# Designing a nanobody against a DUF503 protein

The target is a DUF503 domain-containing protein from Bacillota, and the sequence used may be just one domain of it.

Target sequence: MKHRLGLLSLELHFPLAHSLKDKRAIVKSLIAKIRGRFNVSVAEVGHQEVWQRARIVIAVVSGNALEVEKTFAAITNFVESALAEGTILDATEELF

Starting binder, a nanobody (VHH): EVQLVESGGGLVQAGGSLRLSCVASGITFSPFAVAWYRQPPGNERDWVATIGRRKTLYADSVKGRFTVSRDNAKNTLYLQMNSLEPEDTATYYCWDFSAKIWGQGTLVTVSS

Predicted structure:
């Protein structure tokens, strides 16, 4: 029996965010959308007090590494399309 | 050796245009996001524009006048600056968010 655990870390930038409150609402909405579309665990893990930055980590379990990679590509693409005035600054993947 | 090298700055009259380049060596530019910043004389560095995988974001002060682009085959980032104003006078820097390095900068001076 095979399984793989993957972690995707996304660094996010909201250079046009009006306030810390608006940034937090954007991140909360994004996390909810990710949970609603993908069978993953997701949490905000960095830059919680920084006005225009956030880091989120997504965890996925699958039967093989290719499926983990496909899921991370799909999430990355979804995040880019779901963010109206934000972008991904960096993405790192770890596979266990 | 890893570095970013900006070029194309110079003196230009208000209303004019310039095209800046930033070439990366020793690394490949991030496939996600790279950006232009600028530092006016005596001030902090200000964000100008970010080109991501699917979209490009601009500061309000440059929107409609500046266009950022990239050529991955040449490992080069560009900034086309049109309708330049004296307030655009600054040293322009490129920034790679993944490598977390700055270029050396290229000076743009816009005269009246």
């Amino acid at each position: 029996m095979k399984h793989r655990l993957g972690l995707l870390s996304l660094e996010l930038h909201f250079p046009l965010a009006h306030s810390l409150k608006d940034k937090r609402a954007i991140v909360k909405s994004l996390i909810a959308k990710i949970r609603g579309r993908f069978n993953v665990s997701v949490a905000e893990v960095g830059h919680q007090e920084v006005w225009q930055r956030a880091r989120i980590v997504i965890a996925v379990v699958s039967g093989n590494a290719l499926e983990v990679e496909k899921t991370f590509a799909a999430i990355t693409n979804f995040v880019e399309s779901a963010l109206a005035e934000g972008t991904i600054l960096d993405a790192t993947e770890e596979l266990f | 050796e890893v570095q970013l090298v900006e070029s194309g700055g110079g003196l230009v009259q208000a209303g004019g245009s310039l095209r800046l380049s930033c070439v990366a060596s020793g690394i490949t530019f991030s496939p996600f996001a790279v950006a232009w910043y600028r530092q006016p004389p005596g001030n902090e560095r200000d964000w100008v524009a970010t080109i991501g995988r699917r979209k490009t974001l601009y500061a309000d002060s440059v929107k409609g006048r500046f266009t950022v682009s990239r050529d991955n085959a040449k490992n080069t980032l560009y900034l086309q600056m049109n309708s330049l104003e004296p307030e655009d006078t600054a040293t322009y820097y490129c920034w790679d968010f993944s490598a977390k390095i700055w270029g050396q900068g290229t000076l743009v001076t816009v005269s009246s």

The target's site includes strand residues (Glu11, His13, Arg53 and Thr87 to Ala91), helix residues (Thr76, Asn77 and Glu80) and loop residues (Pro15, Leu16, Gln52 and Leu83 to Gly86). Numbering runs sequentially along each chain and follows no antibody scheme.

All structures and outcomes here are predictions from a structural model, plausible but unverified by experiment. Each variant is made from and compared with the reference, the best design so far, and its mutations are kept only if it becomes the new reference. Mutations are always in the binder.

## The CDR2 loop

Is lysine 55 to tyrosine predicted to raise binding? This lysine hydrogen-bonds to the backbone of target Glu80 and Leu83.

Prediction: No, it lowers it sharply. The model finds no reliable binding pose. Lysine's flexible, positively charged tip suits backbone carbonyl oxygens, and a rigid aromatic ring probably cannot stand in for it.

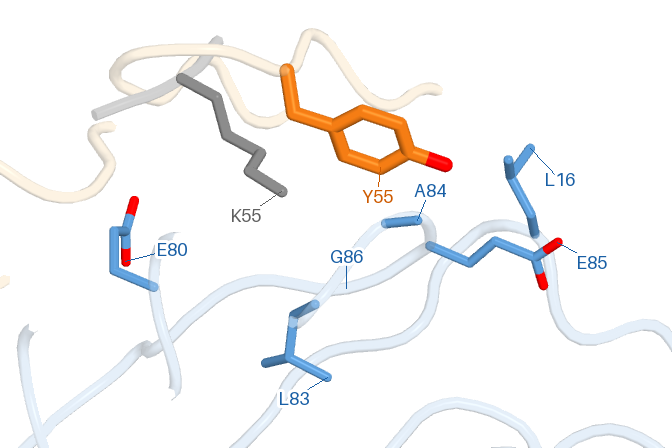
Lysine 55 to tyrosine near target Glu80 and Leu83, with the old side chain gray, the new one orange and target residues blue. In every panel, a dashed line is a polar contact in that particular model; the text follows the consensus of the predictions, so the two can differ.

Does leucine 57 to tyrosine tighten or loosen the modelled complex? The leucine rests against target Pro15, Glu85, Gly86 and Thr87.

Prediction: Neither, so the reference stays. Tyrosine still covers target Pro15 and Thr87 and hydrogen-bonds to the Gly86 backbone, while binder Trp47 loses contact with target Pro15. The gain and loss may cancel.

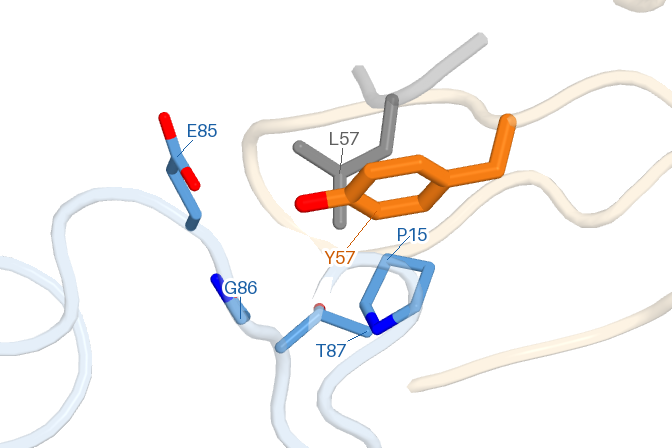
Leucine 57 to tyrosine near target Pro15, Gly86 and Thr87.

Should we expect lysine 55 to leucine to leave binding intact, or change it? The lysine's partners are again the backbones of target Glu80 and Leu83.

Prediction: Binding changes greatly for the worse, and no dependable pose emerges. Leucine's side chain cannot donate hydrogen bonds, which likely leaves those backbone groups unsatisfied.

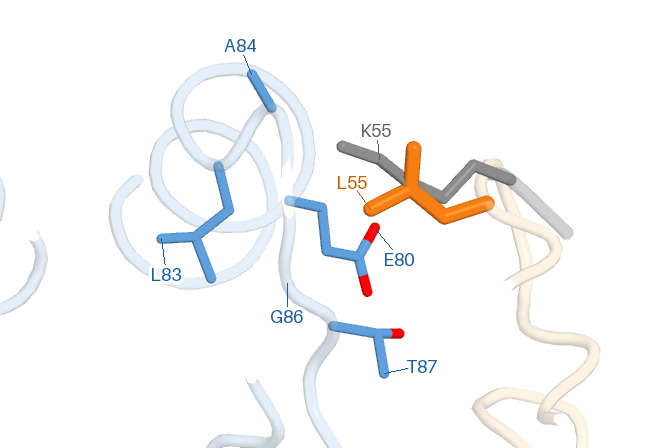
Lysine 55 to leucine near target Glu80 and Leu83.

Does lysine 55 to methionine, at the same contact with target Glu80 and Leu83, hurt predicted binding?

Prediction: Yes, badly, and the model cannot place the binder with confidence. Methionine approaches lysine in length and flexibility, so the missing charged amino group is the likely cause.

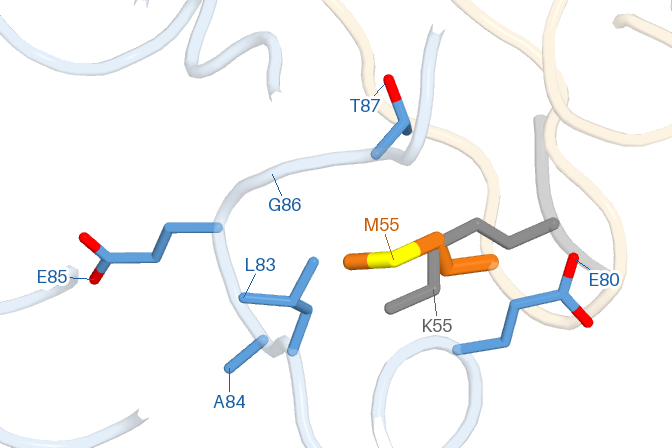
Lysine 55 to methionine near target Glu80 and Leu83.

## CDR1 and CDR2 beside the target's strand and helix

Does serine 30 to aspartate raise predicted binding? This CDR1 serine only grazes target Leu89.

Prediction: No, binding is flat and the reference stays. The aspartate finds no lasting partner. Binder Thr50 gains contact with target His13, and binder Arg53 makes a backbone hydrogen bond with target Ile88 but loses its bond to Asn77. Binder Phe32 leaves target Ile88 and Ala91. These shifts appear to balance.

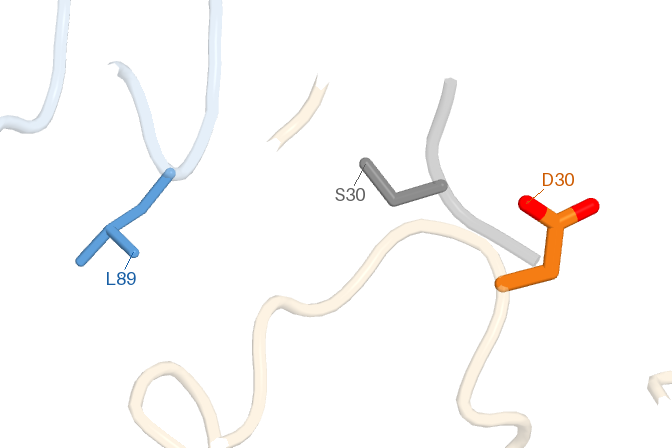
Serine 30 to aspartate near target Leu89.

Do lysine 55 to glutamate and leucine 57 to lysine together tighten or loosen the modelled complex? The lysine bonds to the backbone of target Glu80 and Leu83, and the leucine covers Pro15 and Glu85 to Thr87.

Prediction: They loosen it greatly, leaving no convincing pose. A negative charge facing carbonyl oxygens and target Glu80 is probably unfavorable, though the two mutations cannot be judged separately.

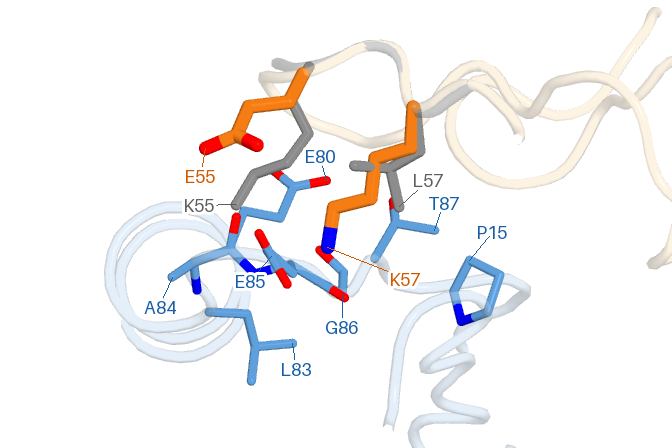
Lysine 55 to glutamate and leucine 57 to lysine, laid onto the reference pose near target Pro15, Glu80 and Leu83.

Should we expect arginine 53 to leucine to preserve binding, or change it? This binder arginine hydrogen-bonds to target Asn77 and forms a salt bridge with Glu80, against which it also packs.

Prediction: Binding changes greatly for the better, and this variant becomes the reference. Leucine packs against target Ile88, and their backbones share a hydrogen bond. Binder Thr50 engages target His13 and binder Lys55 settles against target Glu80, while binder Phe32 leaves target Ile88, Asp90 and Ala91. The aspartate 30 variant gains similar hydrogen bonds without benefit, so leucine's nonpolar fit is the likelier advantage.

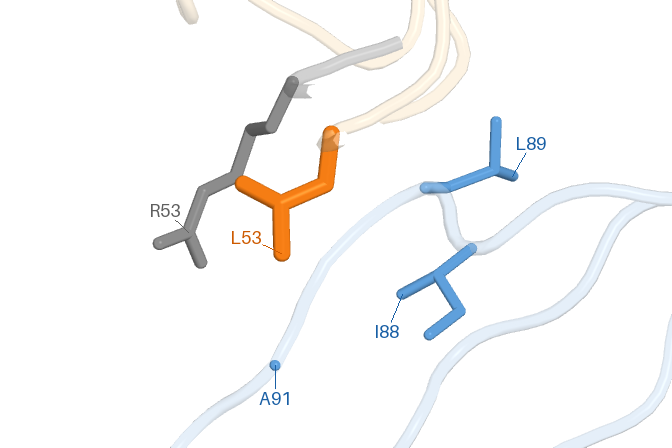
Arginine 53 to leucine near target Ile88, Leu89 and Ala91, with the old binder laid onto the new pose.

Does glycine 52 to serine hurt predicted binding? The glycine lies in light contact with target Thr87 and Ile88.

Prediction: Yes, severely. Serine hydrogen-bonds to target Thr87, but binder Leu53 loses its hold on target Ile88, and binder Thr50 loses its bond to target His13. Even a small side chain may push the loop off the strand.

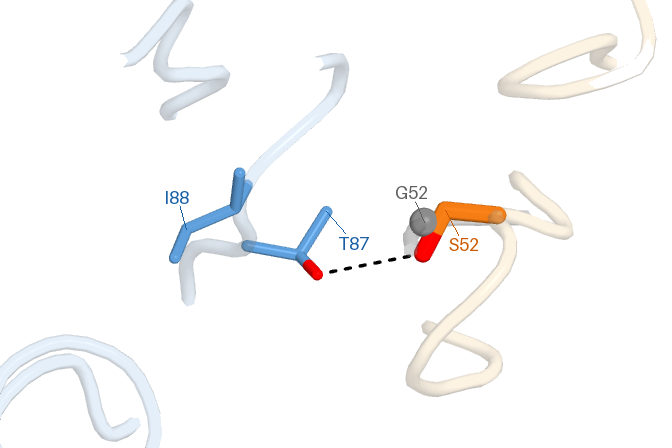
Glycine 52 to serine near target Thr87 and Ile88.

## CDR3 and CDR2 across the site

Is phenylalanine 97 to asparagine predicted to raise binding? This CDR3 ring lies against target His13, Arg53 and Leu89.

Prediction: No, it lowers it sharply. Asparagine keeps only the Leu89 contact, and the pose shifts. Binder Phe32 returns to target Ile88, Asp90 and Ala91, while binder Thr50 leaves target His13 and binder Leu53 loses its backbone bond to target Ile88. A small polar group probably covers this patch too poorly.

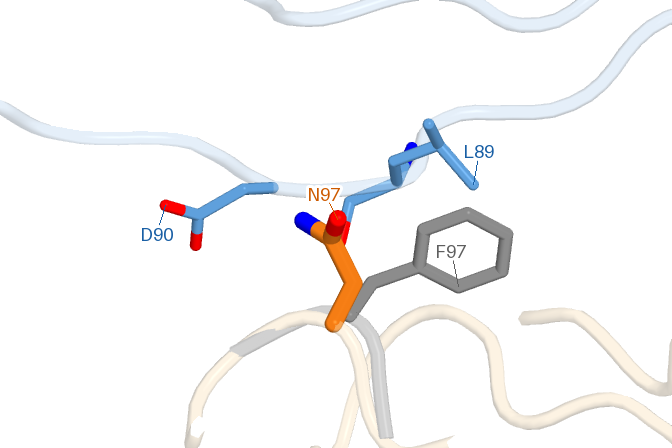
Phenylalanine 97 to asparagine near target Leu89 and Asp90, with the old binder laid onto the new pose.

Do arginine 54 to valine and leucine 57 to asparagine together tighten or loosen the modelled complex? The arginine lies against target Thr76 and Glu80 and hydrogen-bonds to Asn77. The leucine covers target Pro15, Gly86 and Thr87.

Prediction: They loosen it greatly, and no trustworthy pose remains. Valine lacks arginine's reach and charge, and asparagine offers less nonpolar surface than leucine. Either change, or both, could be responsible.

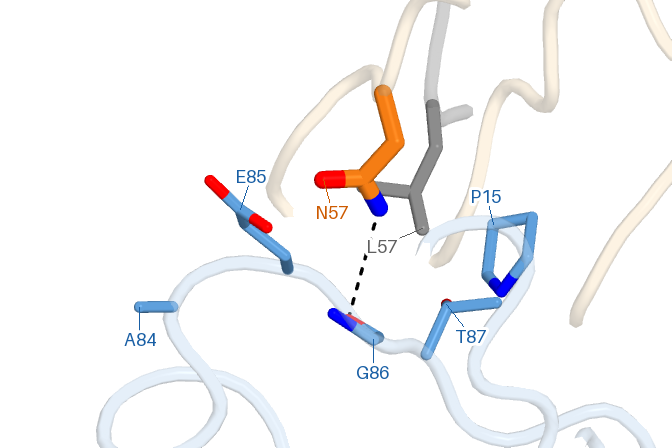
Leucine 57 to asparagine near target Pro15, Gly86 and Thr87.

Should we expect phenylalanine 97 to isoleucine, with alanine 99 to aspartate, to leave binding intact or change it? The phenylalanine contacts target His13, Arg53 and Leu89, while the alanine has no lasting partner.

Prediction: Binding changes for the better, and both mutations enter the reference. Isoleucine packs against target Glu11, Leu89 and Asp90, and its backbone bonds to target Arg53. The aspartate just brushes target Val50 and Arg53. Binder Val34 replaces Ala33 against target Leu89, binder Pro31 meets target Asp90, and binder Tyr37 bonds to target His13. Closer nonpolar packing and attraction to the target's arginine are both plausible, so neither mutation can take the credit alone.

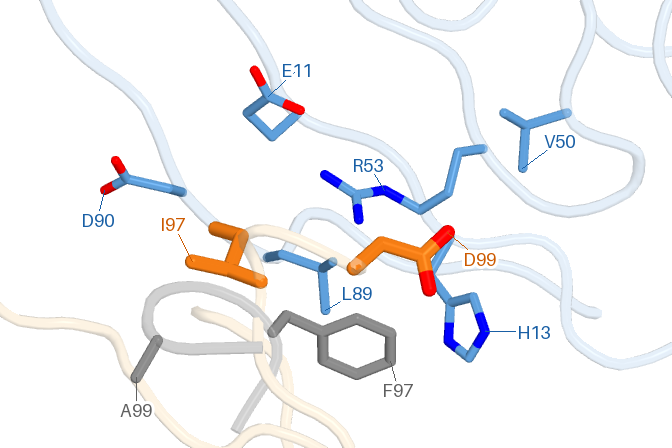
Phenylalanine 97 to isoleucine and alanine 99 to aspartate near target Glu11, Arg53 and Leu89.

Does threonine 56 to alanine hurt predicted binding? This CDR2 threonine makes no sustained contact with the target.

Prediction: No, it helps, and the variant becomes the reference. Alanine has no steady partner either, so the contacts do not explain the gain.

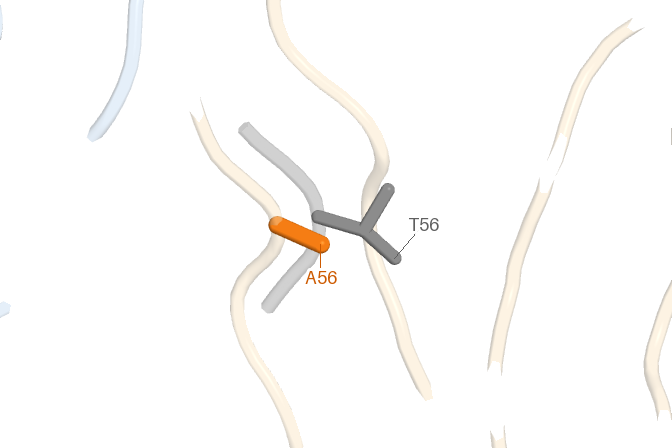
Threonine 56 to alanine, with no target residue close enough to be drawn.

## CDR2 from target His13 to Asp90

Does glycine 52 to arginine raise predicted binding? The glycine now sits lightly against target Glu80, Thr87 and Ile88.

Prediction: No, it lowers it sharply, and the model settles on no clear pose. Although arginine could in principle pair with target Glu80, there is probably no room for it.

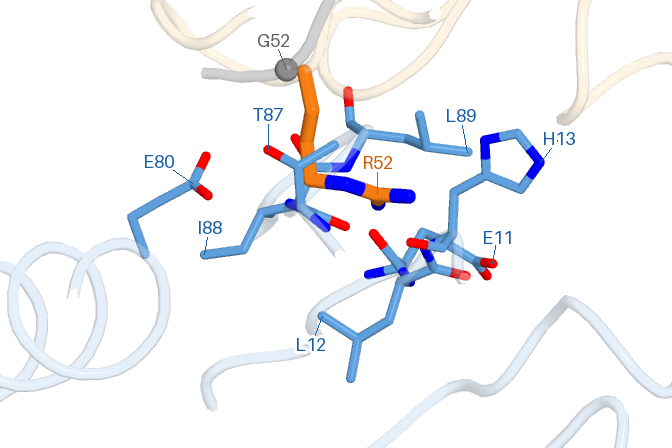
Glycine 52 to arginine, laid onto the reference pose near target Glu80, Thr87 and Ile88.

Does leucine 57 to alanine tighten or loosen the modelled complex? The leucine packs against target Pro15, Gly86 and Thr87.

Prediction: It loosens it. Alanine only skims target Thr87, and binder Lys55 loses its hold on target Glu80 and Leu83. New contacts from binder Trp47, Trp95 and Asp96 to target His13, Val50 and Arg53, respectively, do not compensate. Since tyrosine is tolerated here, bulk at position 57 may brace the loop.

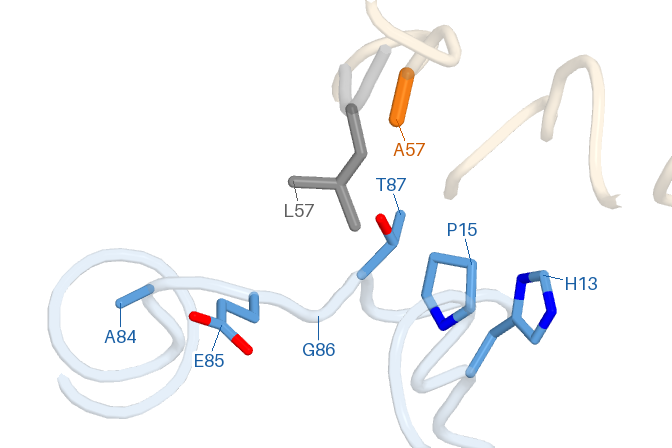
Leucine 57 to alanine near target Pro15, Gly86 and Thr87.

Should we expect glycine 52 to valine to preserve binding, or change it? The glycine's close neighbors remain target Glu80, Thr87 and Ile88.

Prediction: Binding changes greatly for the worse, with no credible pose. Small polar, long charged and branched nonpolar replacements all fare poorly, suggesting that this position needs glycine's tiny size or its backbone freedom.

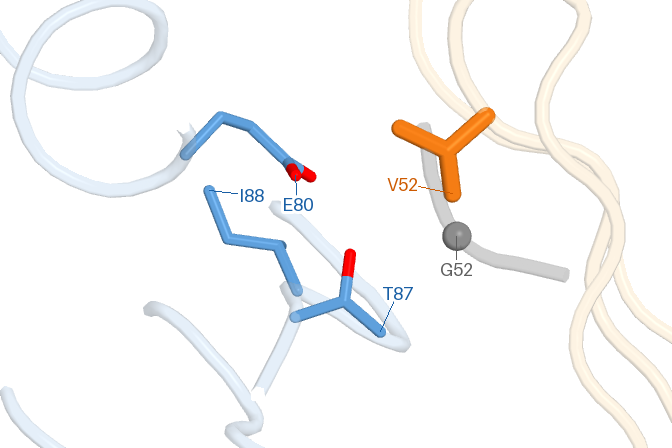
Glycine 52 to valine near target Glu80, Thr87 and Ile88.

Does leucine 53 to threonine hurt predicted binding? The leucine packs against target Ile88 and Asp90, and its backbone hydrogen-bonds to Glu80 and Ile88.

Prediction: Yes, badly, and the binder's placement becomes uncertain. Threonine is shorter than either leucine or the original arginine and branches next to the backbone, so it may pack poorly or distort the loop.

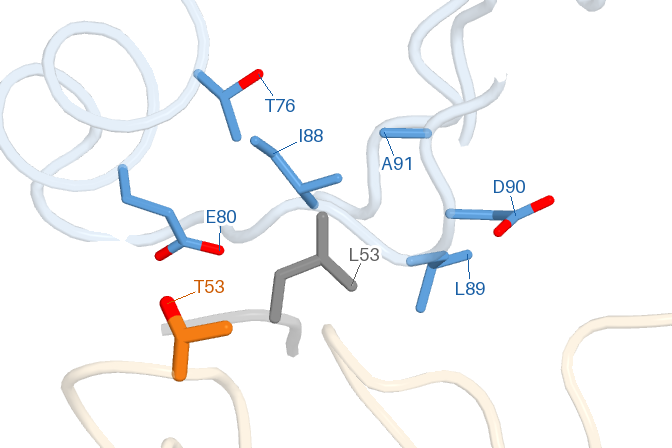
Leucine 53 to threonine near target Glu80, Ile88 and Asp90.

Are threonine 50 to alanine and aspartate 99 to threonine together predicted to raise binding? Thr50 packs against and hydrogen-bonds to target His13, while Asp99 grazes target Arg53.

Prediction: No, they lower it sharply. Alanine hardly reaches target His13, and the new threonine has no steady partner. Binder Trp95 leaves target His13 and Arg53, which binder Ile97 now contacts. Binder Val34 leaves target Leu89, and binder Arg54 gains target Thr76. The lost hydrogen bond, the lost negative charge or both may be responsible.

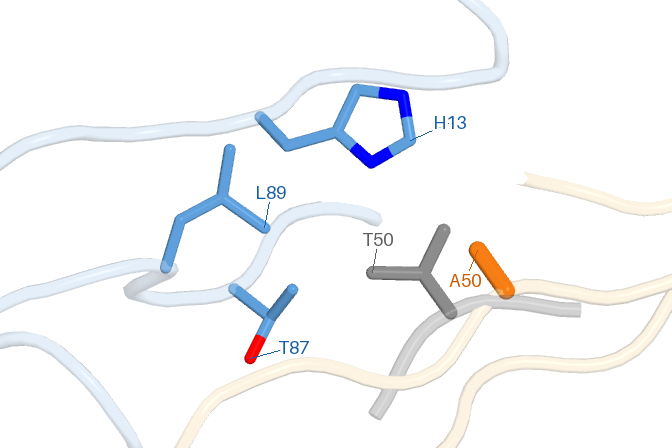
Threonine 50 to alanine near target His13, Thr87 and Leu89.

Do glycine 52 to leucine and leucine 53 to valine together tighten or loosen the modelled complex? The glycine skims target Glu80, Thr87 and Ile88. The leucine packs against target Ile88 and Asp90 and bonds through its backbone to Glu80 and Ile88.

Prediction: They loosen it greatly, and no reliable pose is found. Crowding at position 52 could suffice, given the other variants there, so valine's own effect is unknown.

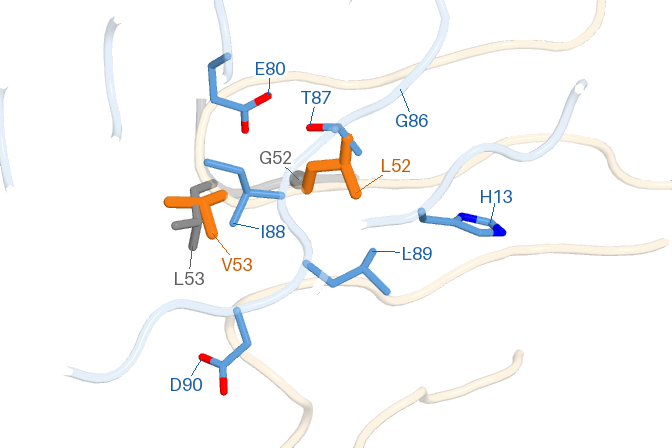
Glycine 52 to leucine and leucine 53 to valine, laid onto the reference pose near target Glu80, Thr87 and Ile88.

## The whole interface

The best design combines arginine 53 to leucine, threonine 56 to alanine, phenylalanine 97 to isoleucine and alanine 99 to aspartate. It is predicted to bind far better than the starting nanobody, and its interface is modelled with confidence.

Final sequence: EVQLVESGGGLVQAGGSLRLSCVASGITFSPFAVAWYRQPPGNERDWVATIGLRKALYADSVKGRFTVSRDNAKNTLYLQMNSLEPEDTATYYCWDISDKIWGQGTLVTVSS

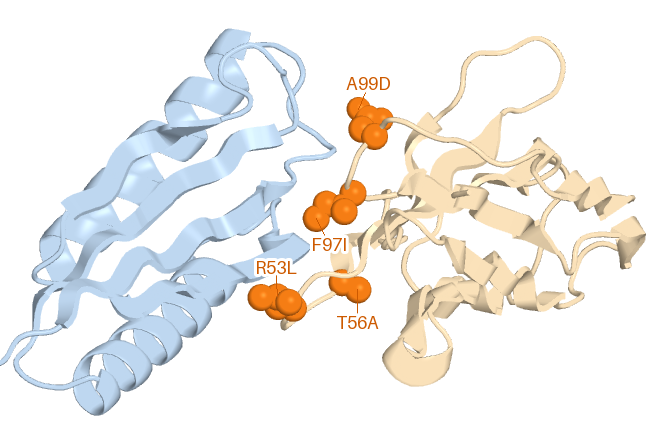
The whole final complex, with the target pale blue, the binder pale orange and side chains that differ from the start as orange spheres.

The predictions favor a CDR2 that lies close against target Glu80 to Ile88. It needs glycine at 52, leucine at 53 to pack against target Ile88, lysine at 55 to bond to the target's backbone, and a bulky residue such as leucine or tyrosine at 57 to cover target Pro15. Binder Arg54 against target Asn77 and Glu80, and binder Thr50 against target His13, look worth keeping, although each is changed only alongside another mutation.

Around target Leu89, the model favors nonpolar packing, supplied by binder Val34, Trp95 and Ile97, while binder Trp47 covers target Pro15 and Leu16. Ile97 and Asp99 are supported as a pair, and Ala56 is favored for reasons the contacts do not reveal.

The predictions argue against adding a side chain at binder position 52, removing the positive charge at 55, shrinking 53 to threonine or 57 to alanine, and placing a small polar residue such as asparagine at 97.